User: The target is a PH domain-containing protein from an uncultured Methanobacterium species: MEKENLNKTDEIRKKEIANGIFRAYNVNNRLKNSTLTFQENSLLAVTDAHVLSKKREENNIPYSSIRSFKVHEQGLGKVVEIKTAAKNYKFHLFNTKAFVEFLNKKIK

The starting nanobody, numbered sequentially, is: EVQLVESGGGQVETGGSLRLSCQASGSISSIFFMAWFRQRPGKEREFVATILSFNGSTTYGSSVKGRFTISRDNAKSTVYLQMNSLKPEDTAVYYCYAWTEYRRSWGQGTQVTVSS

Predicted starting complex, target first:
């Protein structure tokens, strides 16, 4: 009588969001997903390089480097665009409201 | 968690067509994208096509572009692979794939055999 799988995903999601951890799809990057972690001074993006590979890429996005961000509606979902001097990032997220709340607290 | 069930495989002559289906069930609202991969005899799995859940954008492997079309029916939670102009080198086990927030899910595969 154990129906634990449905509840485990919800518990993991709640715990991760409470700790500033978000799962995202890299818009414009085929077959790449990222784990986004709000750290003290930066947003760390750890990106899976390929669906069939265990290689990962890290991009450290200091909050001081972020010039602006905005949320775009695209089809049935939302995309957060983060603009820096060096690079523009686009992430599709399911928990966009919470993500933006964290980002606003860090960027001011 | 997402469960994927493929169907539509079989044997077909060179130049023929087949349509594969992949029905998704479970936590389907967390799917970032669905895709088709294939494993040809003696080779590693290789990318065939992908479709993004949120905007329907598609991408194809170079060996199938122009011949294969991925599509979806959201009402049926089903993704299709229309395969036209089939060649013997398209013979493979075709796998449906979904990448969710937390898991990568694979179907069990469906055999496609293209005879010369």
């Amino acid at each position: 009588m154990e129906k634990e799988n449905l509840n485990k995903t919800d518990e993991i999601r709640k715990k991760e969001i409470a700790n500033g951890i978000f799962r995202a799809y890299n818009v414009n990057n085929r077959l790449k997903n990222s784990t986004l972690t709000f750290q003290e001074n930066s947003l760390l993006a750890v990106t899976d390089a390929h669906v069939l590979s265990k290689k990962r890429e890290e991009n450290n996005i200091p909050y001081s480097s972020i010039r602006s961000f905005k949320v775009h509606e695209q089809g049935l979902g939302k995309v957060v665009e983060i603009k820096t001097a060096a690079k523009n990032y686009k992430f599709h997220l399911f928990n966009t409201k919470a993500f933006v709340e964290f980002l606003n607290k860090k960027i001011k | 968690e997402v469960q994927l069930v493929e169907s539509g495989g079989g044997q077909v002559e060179t130049g023929g067509s087949l349509r594969l289906s992949c029905q998704a069930s479970g936590s389907i609202s967390s799917i970032f994208f669905m895709a088709w991969f294939r494993q040809r005899p003696g080779k590693e799995r290789e990318f065939v096509a992908t479709i993004l859940s949120f905007n329907g954008s598609t991408t194809y492997g170079s060996s199938v572009k122009g011949r294969f079309t991925i599509s979806r029916d959201n009402a049926k939670s089903t993704v299709y692979l229309q395969m036209n102009s089939l060649k013997p080198e398209d013979t493979a086990v075709y796998y449906c794939y979904a990448w969710t927030e937390y898991r990568r899910s694979w179907g069990q595969g469906t055999q496609v055999t293209v005879s010369s």

Advisor: All structures and binding effects here come from computation, not measurement.

User: Is predicted binding diminished with arginine in place of the binder's Leu52 and glutamine in place of Tyr102?

Advisor: Yes, greatly, and no reliable complex emerges. Leu52, in CDR2, rests against the target's Tyr25, while Tyr102, in CDR3, lies against its Thr9, Ile12 and Arg23. Either polar replacement could spoil that packing. The starting design remains the template.

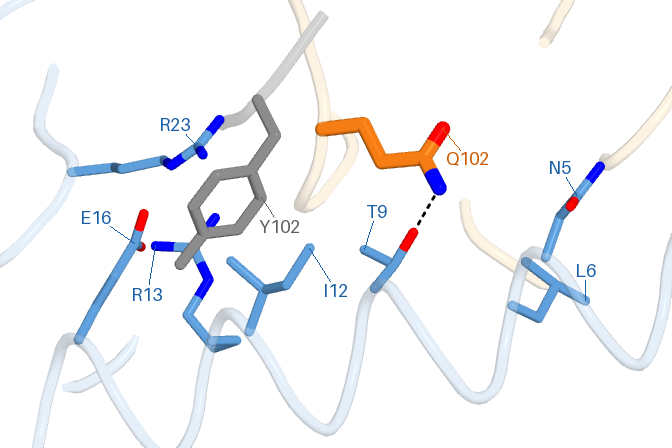
Glutamine in place of Tyr102 near the target's Thr9, Ile12 and Arg23, with the old side chain gray, the new orange and target residues blue. These views use one predicted model apiece and draw its polar contacts as dashes; the description keeps to bonds found in a majority of the models.

User: Should histidine in place of Trp99 bind worse than the template?

Advisor: No, it should bind better. This CDR3 tryptophan packs against the target's Leu31, Asn33 and Asp48. Histidine keeps only Asn33 but hydrogen-bonds to it, and the binder's Asn55 gains a hydrogen bond to the target's Gln74. A polar partner may suit this spot better than bulk alone. This variant becomes the template.

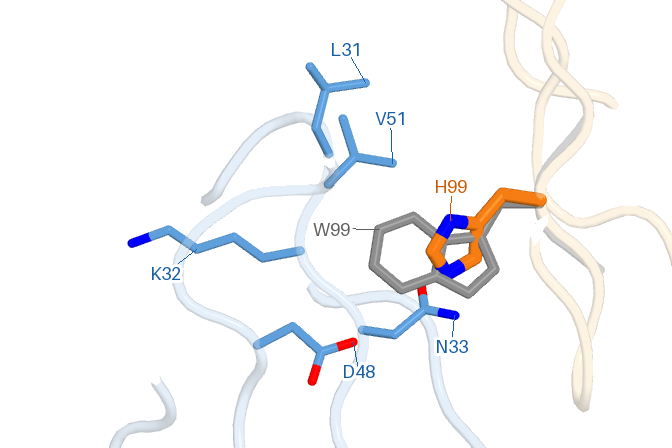
Histidine in place of Trp99, with the target's Leu31, Asn33 and Asp48.

User: Give me a call on phenylalanine in place of Tyr102: keep, cut or indifferent?

Advisor: Indifferent; predicted binding is about flat, so tyrosine stays. The ring still meets the target's Thr9 and Arg23, trading Ile12 for Arg13. The hydroxyl seems dispensable in this template.

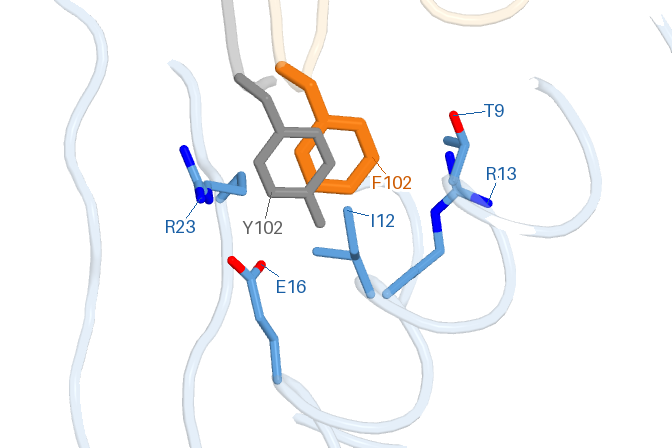
Phenylalanine in place of Tyr102, with the target's Thr9, Ile12, Arg13 and Arg23.

User: What's the verdict on serine in place of Thr59 and lysine in place of Tyr102?

Advisor: Unfavorable: much weaker predicted binding, with no dependable placement on the target. Thr59, in CDR2, packs against the target's Arg30, and serine lacks its methyl group. Lysine swaps a ring for a positive charge near the target's Arg13 and Arg23. Repulsion is plausible, though either change could be responsible.

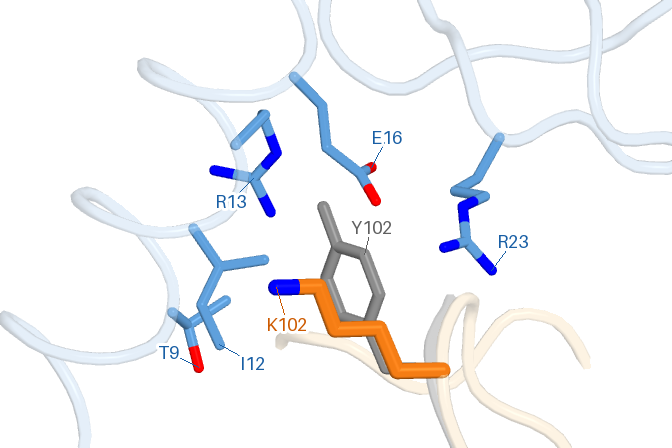
Lysine in place of Tyr102, overlaid on the template's pose near the target's Arg13 and Arg23.

User: Do leucine in place of Phe32 and serine in place of Tyr102 diminish predicted binding?

Advisor: Yes, severely, leaving the binding geometry uncertain. Phe32, in CDR1, sits among the target's Ala24, Tyr25, Asn33, His92 and Phe94. Leucine is hydrophobic but lacks a flat face for those aromatic neighbors, and serine removes the ring at 102 as well.

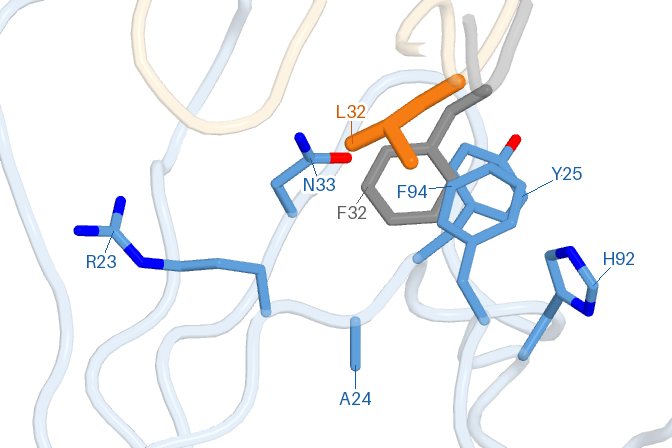
Leucine in place of Phe32, overlaid on the template's pose near the target's Tyr25, His92 and Phe94.

User: Would proline in place of Phe32, with phenylalanine in place of Tyr102, bind worse than the template?

Advisor: Yes, it is expected to bind far worse, and no convincing complex forms. Phenylalanine at 102 is tolerated alone, which points to proline. It probably cannot fill the space beside the target's Tyr25 and Phe94, and it may distort CDR1.

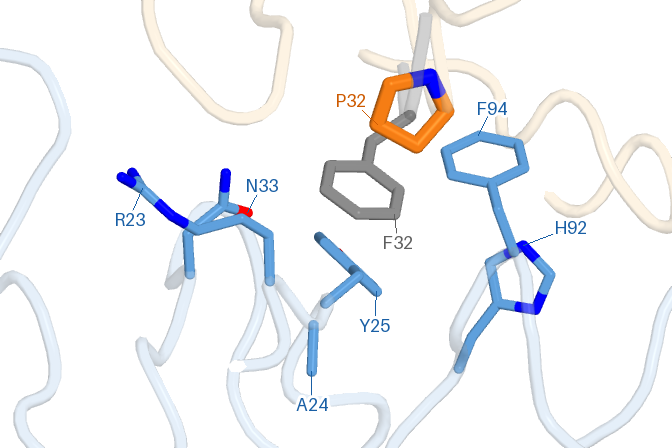
Proline in place of Phe32, overlaid on the template's pose near the target's Tyr25 and Phe94.

User: Keep, cut or indifferent on threonine in place of Phe33?

Advisor: Cut; predicted binding falls sharply, with no clear docking position. This CDR1 ring packs against the target's Tyr25 and Leu31, and small, polar threonine presumably cannot cover that hydrophobic patch.

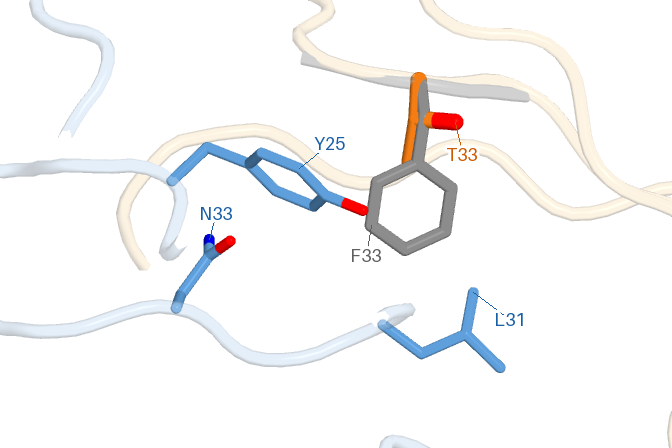
Threonine in place of Phe33, overlaid on the template's pose near the target's Tyr25 and Leu31.

User: What's the verdict on threonine in place of His99 and histidine in place of Thr100?

Advisor: Unfavorable: far weaker computed binding and no trustworthy complex. His99 hydrogen-bonds to the target's Asn33, which Thr100 only grazes. Threonine at 99 may be too short to reach it, or histidine at 100 may crowd the loop.

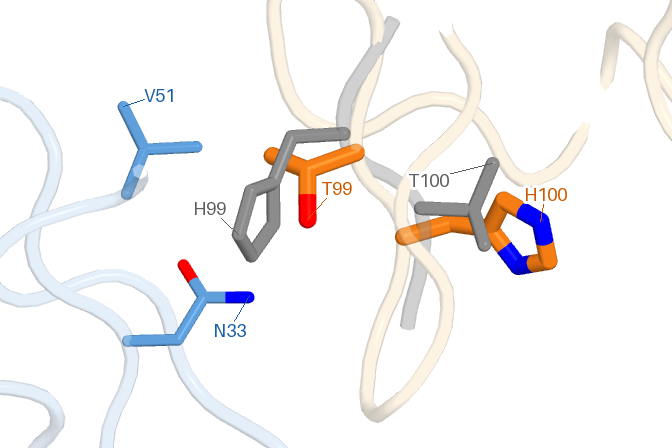
Threonine in place of His99 and histidine in place of Thr100, overlaid on the template's pose near the target's Asn33 and Val51.

User: Is predicted binding diminished by tyrosine in place of both Phe54 and His99?

Advisor: Yes, heavily, and the binder finds no well-defined position. Phe54, in CDR2, nestles against the target's Gln74, Gly77, Val79 and His92, with a backbone hydrogen bond to its Leu76. An added hydroxyl may fit poorly there, or tyrosine at 99 may disrupt the bond to the target's Asn33.

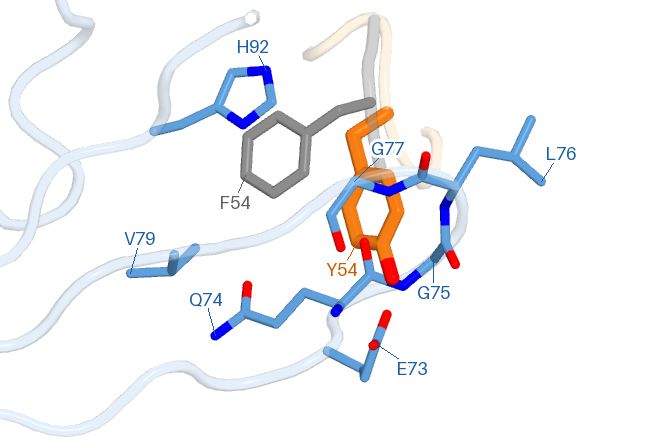
Tyrosine in place of Phe54, overlaid on the template's pose near the target's Gln74, Val79 and His92.

User: Should tyrosine in place of Glu101 bind worse than the template?

Advisor: Yes, far worse by prediction, with no credible binding arrangement. Glu101, in CDR3, forms a salt bridge with the target's Arg13 and packs against its Arg23 and Phe94. Tyrosine removes the negative charge and adds bulk, both likely costly between these arginines.

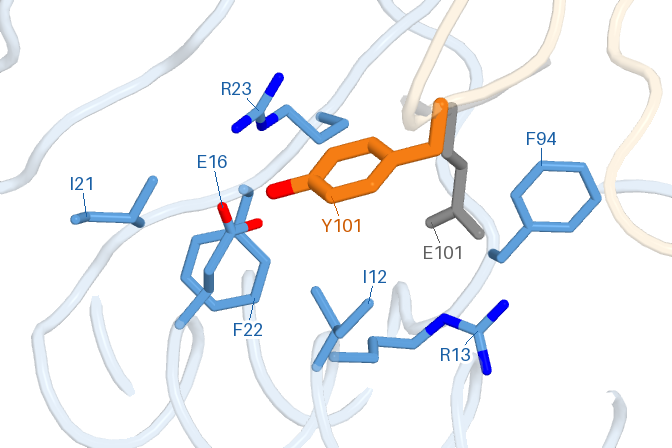
Tyrosine in place of Glu101, overlaid on the template's pose near the target's Arg13, Arg23 and Phe94.

User: What's your call on leucine in place of Ser30 and histidine in place of Asn55?

Advisor: Cut; predicted binding worsens greatly. Leucine, like serine, only brushes the target from CDR1, and histidine preserves the CDR2 hydrogen bond to its Gln74, so the local contacts explain little. Elsewhere, Tyr102 gains the target's Arg13, but Phe32 loses its Asn33, Thr50 its Leu31, and Phe54 the backbone bond to its Leu76. The fit may have shifted.

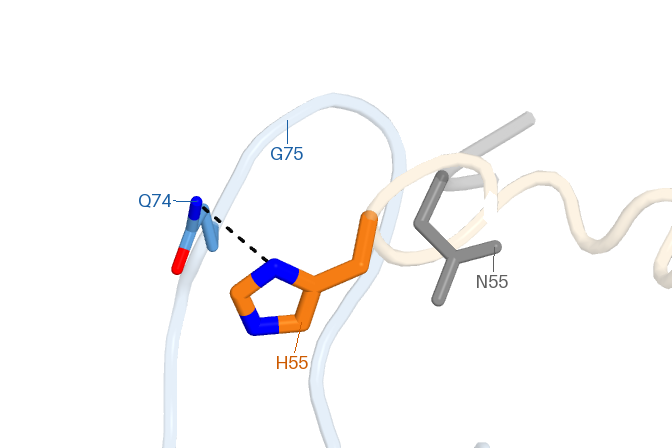
Histidine in place of Asn55, with the target's Gln74 and Gly75.

User: And the verdict on threonine in place of Ile28 with arginine in place of Ser30?

Advisor: Favorable: stronger predicted binding, and both changes enter the template. Neither residue at 28 makes lasting contact. Arginine at 30 reaches much further than serine, packing against the target's Arg13 and Phe94 and hydrogen-bonding to its Asn95, which may outweigh the like charge of Arg13. Phe33 also gains the target's Val51, and Tyr102 its Arg13 and Glu16. Arginine is the likelier contributor, but it is not tested alone.

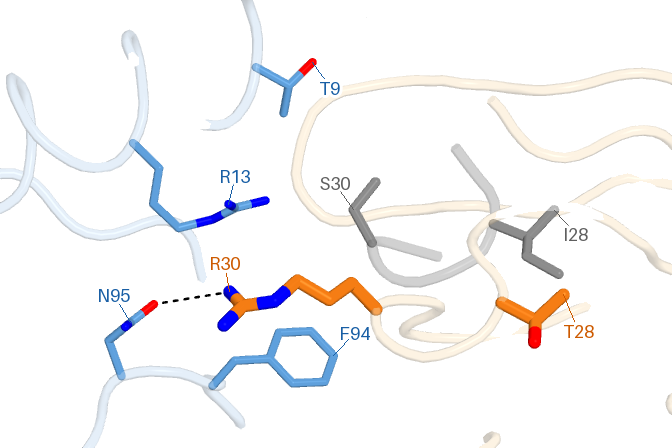
Arginine in place of Ser30 and threonine in place of Ile28, with the target's Arg13, Phe94 and Asn95.

User: Does aspartate in place of Glu101 diminish predicted binding?

Advisor: Yes, it does. The salt bridge to the target's Arg13 and the packing against its Phe94 survive, but the shorter side chain loses its Arg23. The binder's Phe54 also slips off the target's Gly77. Length seems to matter along with charge, and glutamate stays.

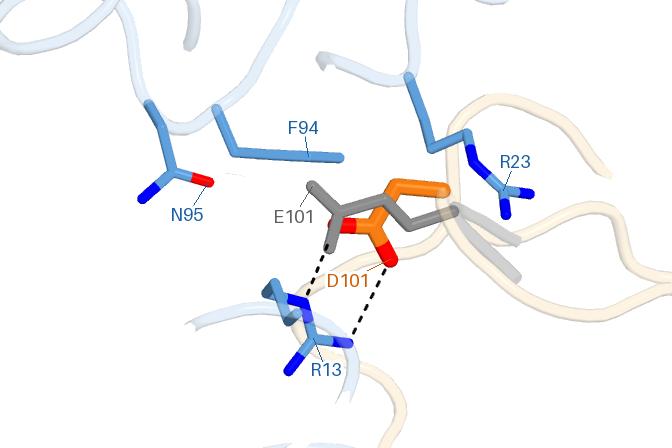
Aspartate in place of Glu101, with the target's Arg13, Arg23 and Phe94.

User: Would arginine in place of His99, with serine in place of Arg103, bind worse than the template?

Advisor: No, it should bind better, and both changes carry forward. Arginine at 99 gives up histidine's hydrogen bond but still packs against the target's Asn33 and adds a salt bridge to its Asp48. Thr100 gains a backbone hydrogen bond to that asparagine, and the binder's Arg104 bonds to the backbone of the target's Ser53. Position 103, in CDR3, loses only a glancing contact with the target's Thr9. The salt bridge is a plausible cause, though serine may help too.

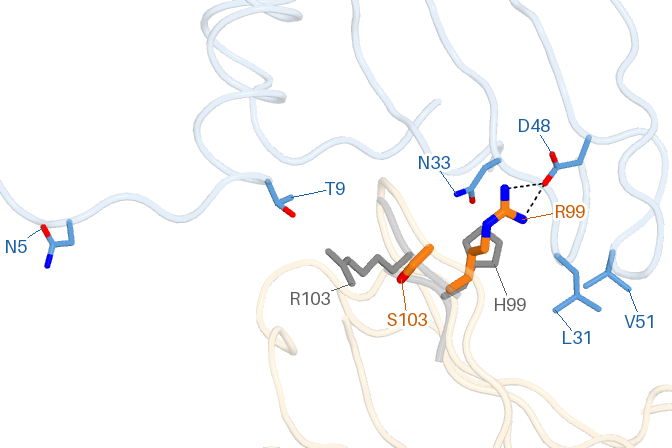
Arginine in place of His99 and serine in place of Arg103, with the target's Thr9, Asn33 and Asp48.

User: Keep, cut or indifferent on leucine in place of the binder's Arg30 and phenylalanine in place of Arg104?

Advisor: Cut; modelled binding drops steeply. Leucine loses the hydrogen bond to the target's Asn95 and only skims its Arg13 and Phe94. Arg104, in CDR3, pairs with the target's Asp48 and bonds to the backbone of its Val51 and Ser53, whereas phenylalanine makes no stable contact. Phe32 also loses the target's Arg23. Both lost arginines may matter.

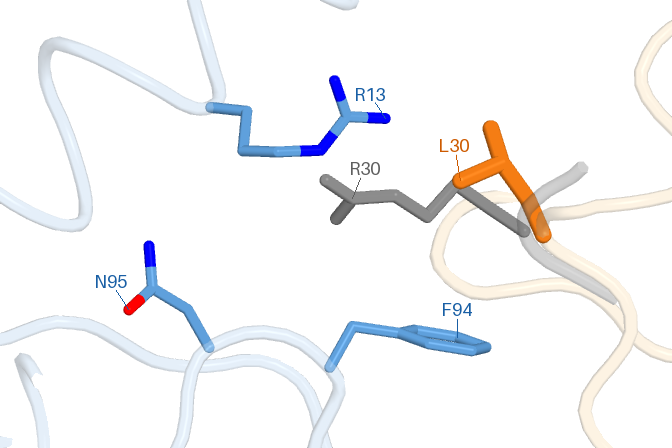
Leucine in place of the binder's Arg30, with the target's Arg13, Phe94 and Asn95.

User: What's the verdict on glutamine in place of Phe32 and tyrosine in place of Phe54?

Advisor: Unfavorable: much weaker predicted binding. Glutamine keeps the target's Tyr25 and Phe94 and hydrogen-bonds to its Asn33, but loses its Arg23, Ala24 and His92. Tyrosine trades the target's Gly77 for Val27 and adds a backbone bond to Gly75. The binder's Arg99 gains a hydrogen bond, while Asn55, Thr100 and Arg104 lose theirs to the target's Gln74, Asn33 and Ser53. The new bonds apparently cannot compensate, though neither change is isolated.

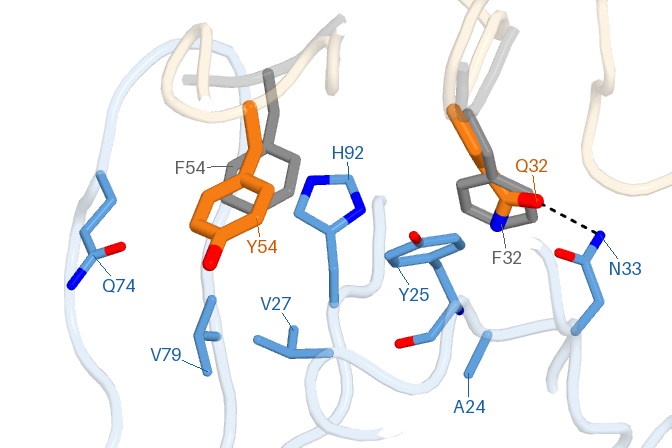
Glutamine in place of Phe32 and tyrosine in place of Phe54, with the target's Tyr25, Val27, Asn33 and His92.

User: Is predicted binding diminished with serine in place of the binder's Arg30 and tryptophan in place of Arg99?

Advisor: Yes, greatly. Both restore starting residues. Serine loses the bond to the target's Asn95 and makes only faint contact. Tryptophan packs against its Asn33, Asp48 and Val51 but cannot form the salt bridge, and Thr100 loses its backbone bond. Keeping Thr28 and Ser103 does not rescue the variant, suggesting that at least one of these arginines matters.

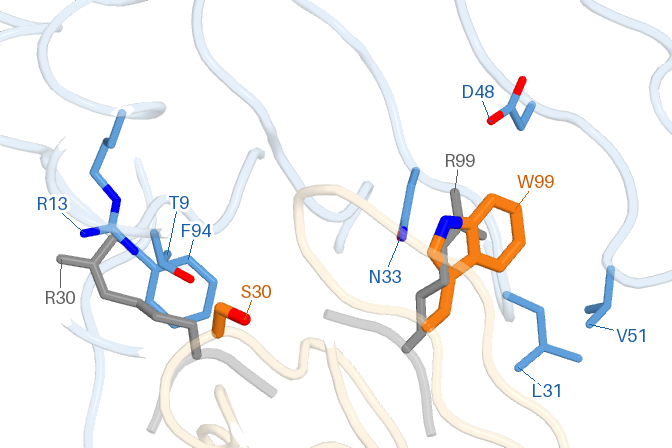
Serine in place of the binder's Arg30 and tryptophan in place of Arg99, with the target's Arg13, Asn33, Asp48 and Phe94.

User: Should glutamine in place of Ser29 bind worse than the template?

Advisor: No, it should bind about the same, so serine stays. Both residues only graze the target's Phe94 from CDR1, so this position probably contributes little.

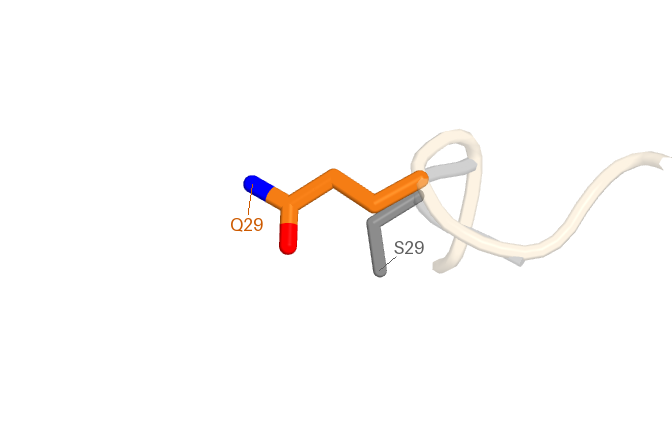
Glutamine in place of Ser29, with no target residue close enough to draw.

User: What's your call on histidine in place of Phe54 and glycine in place of Tyr102?

Advisor: Cut; predicted binding is far weaker. Histidine retains the target's Val79, His92 and backbone bond to Leu76, but loses its Gln74 and Gly77. Glycine gives up nearly all of tyrosine's packing, plus the hydrogen bond it makes in this template to the target's Glu16. The binder's Arg30 also leaves the target's Arg13, and Asn55 loses its bond to the target's Gln74. Both sites lose contact, so either could be responsible.

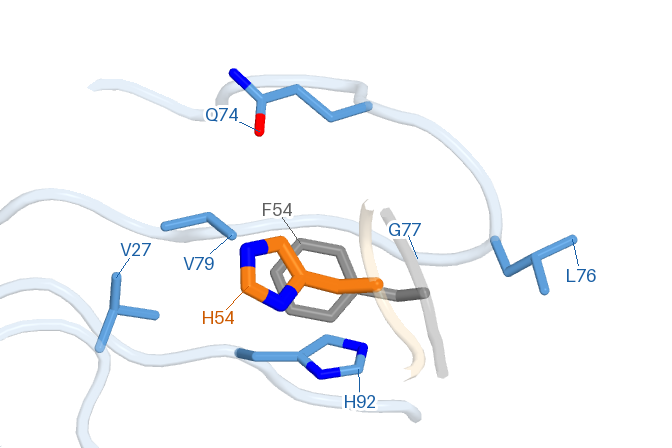
Histidine in place of Phe54, with the target's Gln74, Leu76, Gly77, Val79 and His92.

User: Which design comes out best, and what does this target want from a binder?

Advisor: The best carries Thr28, Arg30, Arg99 and Ser103. It has a confidently modelled interface and is predicted to bind far better than the start: EVQLVESGGGQVETGGSLRLSCQASGSTSRIFFMAWFRQRPGKEREFVATILSFNGSTTYGSSVKGRFTISRDNAKSTVYLQMNSLKPEDTAVYYCYARTEYSRSWGQGTQVTVSS

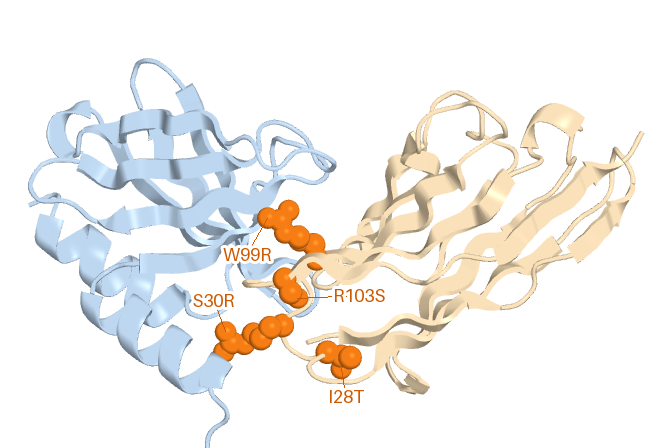
The final complex, with the target pale blue, the binder pale orange and the side chains that differ from the start as orange spheres.

The predictions favor an aromatic core: the binder's Phe32 and Phe33 around the target's Tyr25, Phe54 against its Val79 and His92, and tyrosine or phenylalanine at 102 along the helix bearing its Thr9 and Arg13. The binder's framework residues Phe37 and Trp106, never varied, add hydrophobic cover over the target's Leu52.

Around that core, they favor long, charged side chains on the binder: Glu101 pairing with the target's Arg13, Arg99 and Arg104 with its Asp48, and Arg30 reaching its Phe94 and Asn95. They disfavor shrinking Phe33, giving up the ring at 32 or 102, shortening or neutralizing Glu101, and returning to tryptophan at 99. The evidence is most direct at 33, 99 and 101, since the other losses come from paired changes.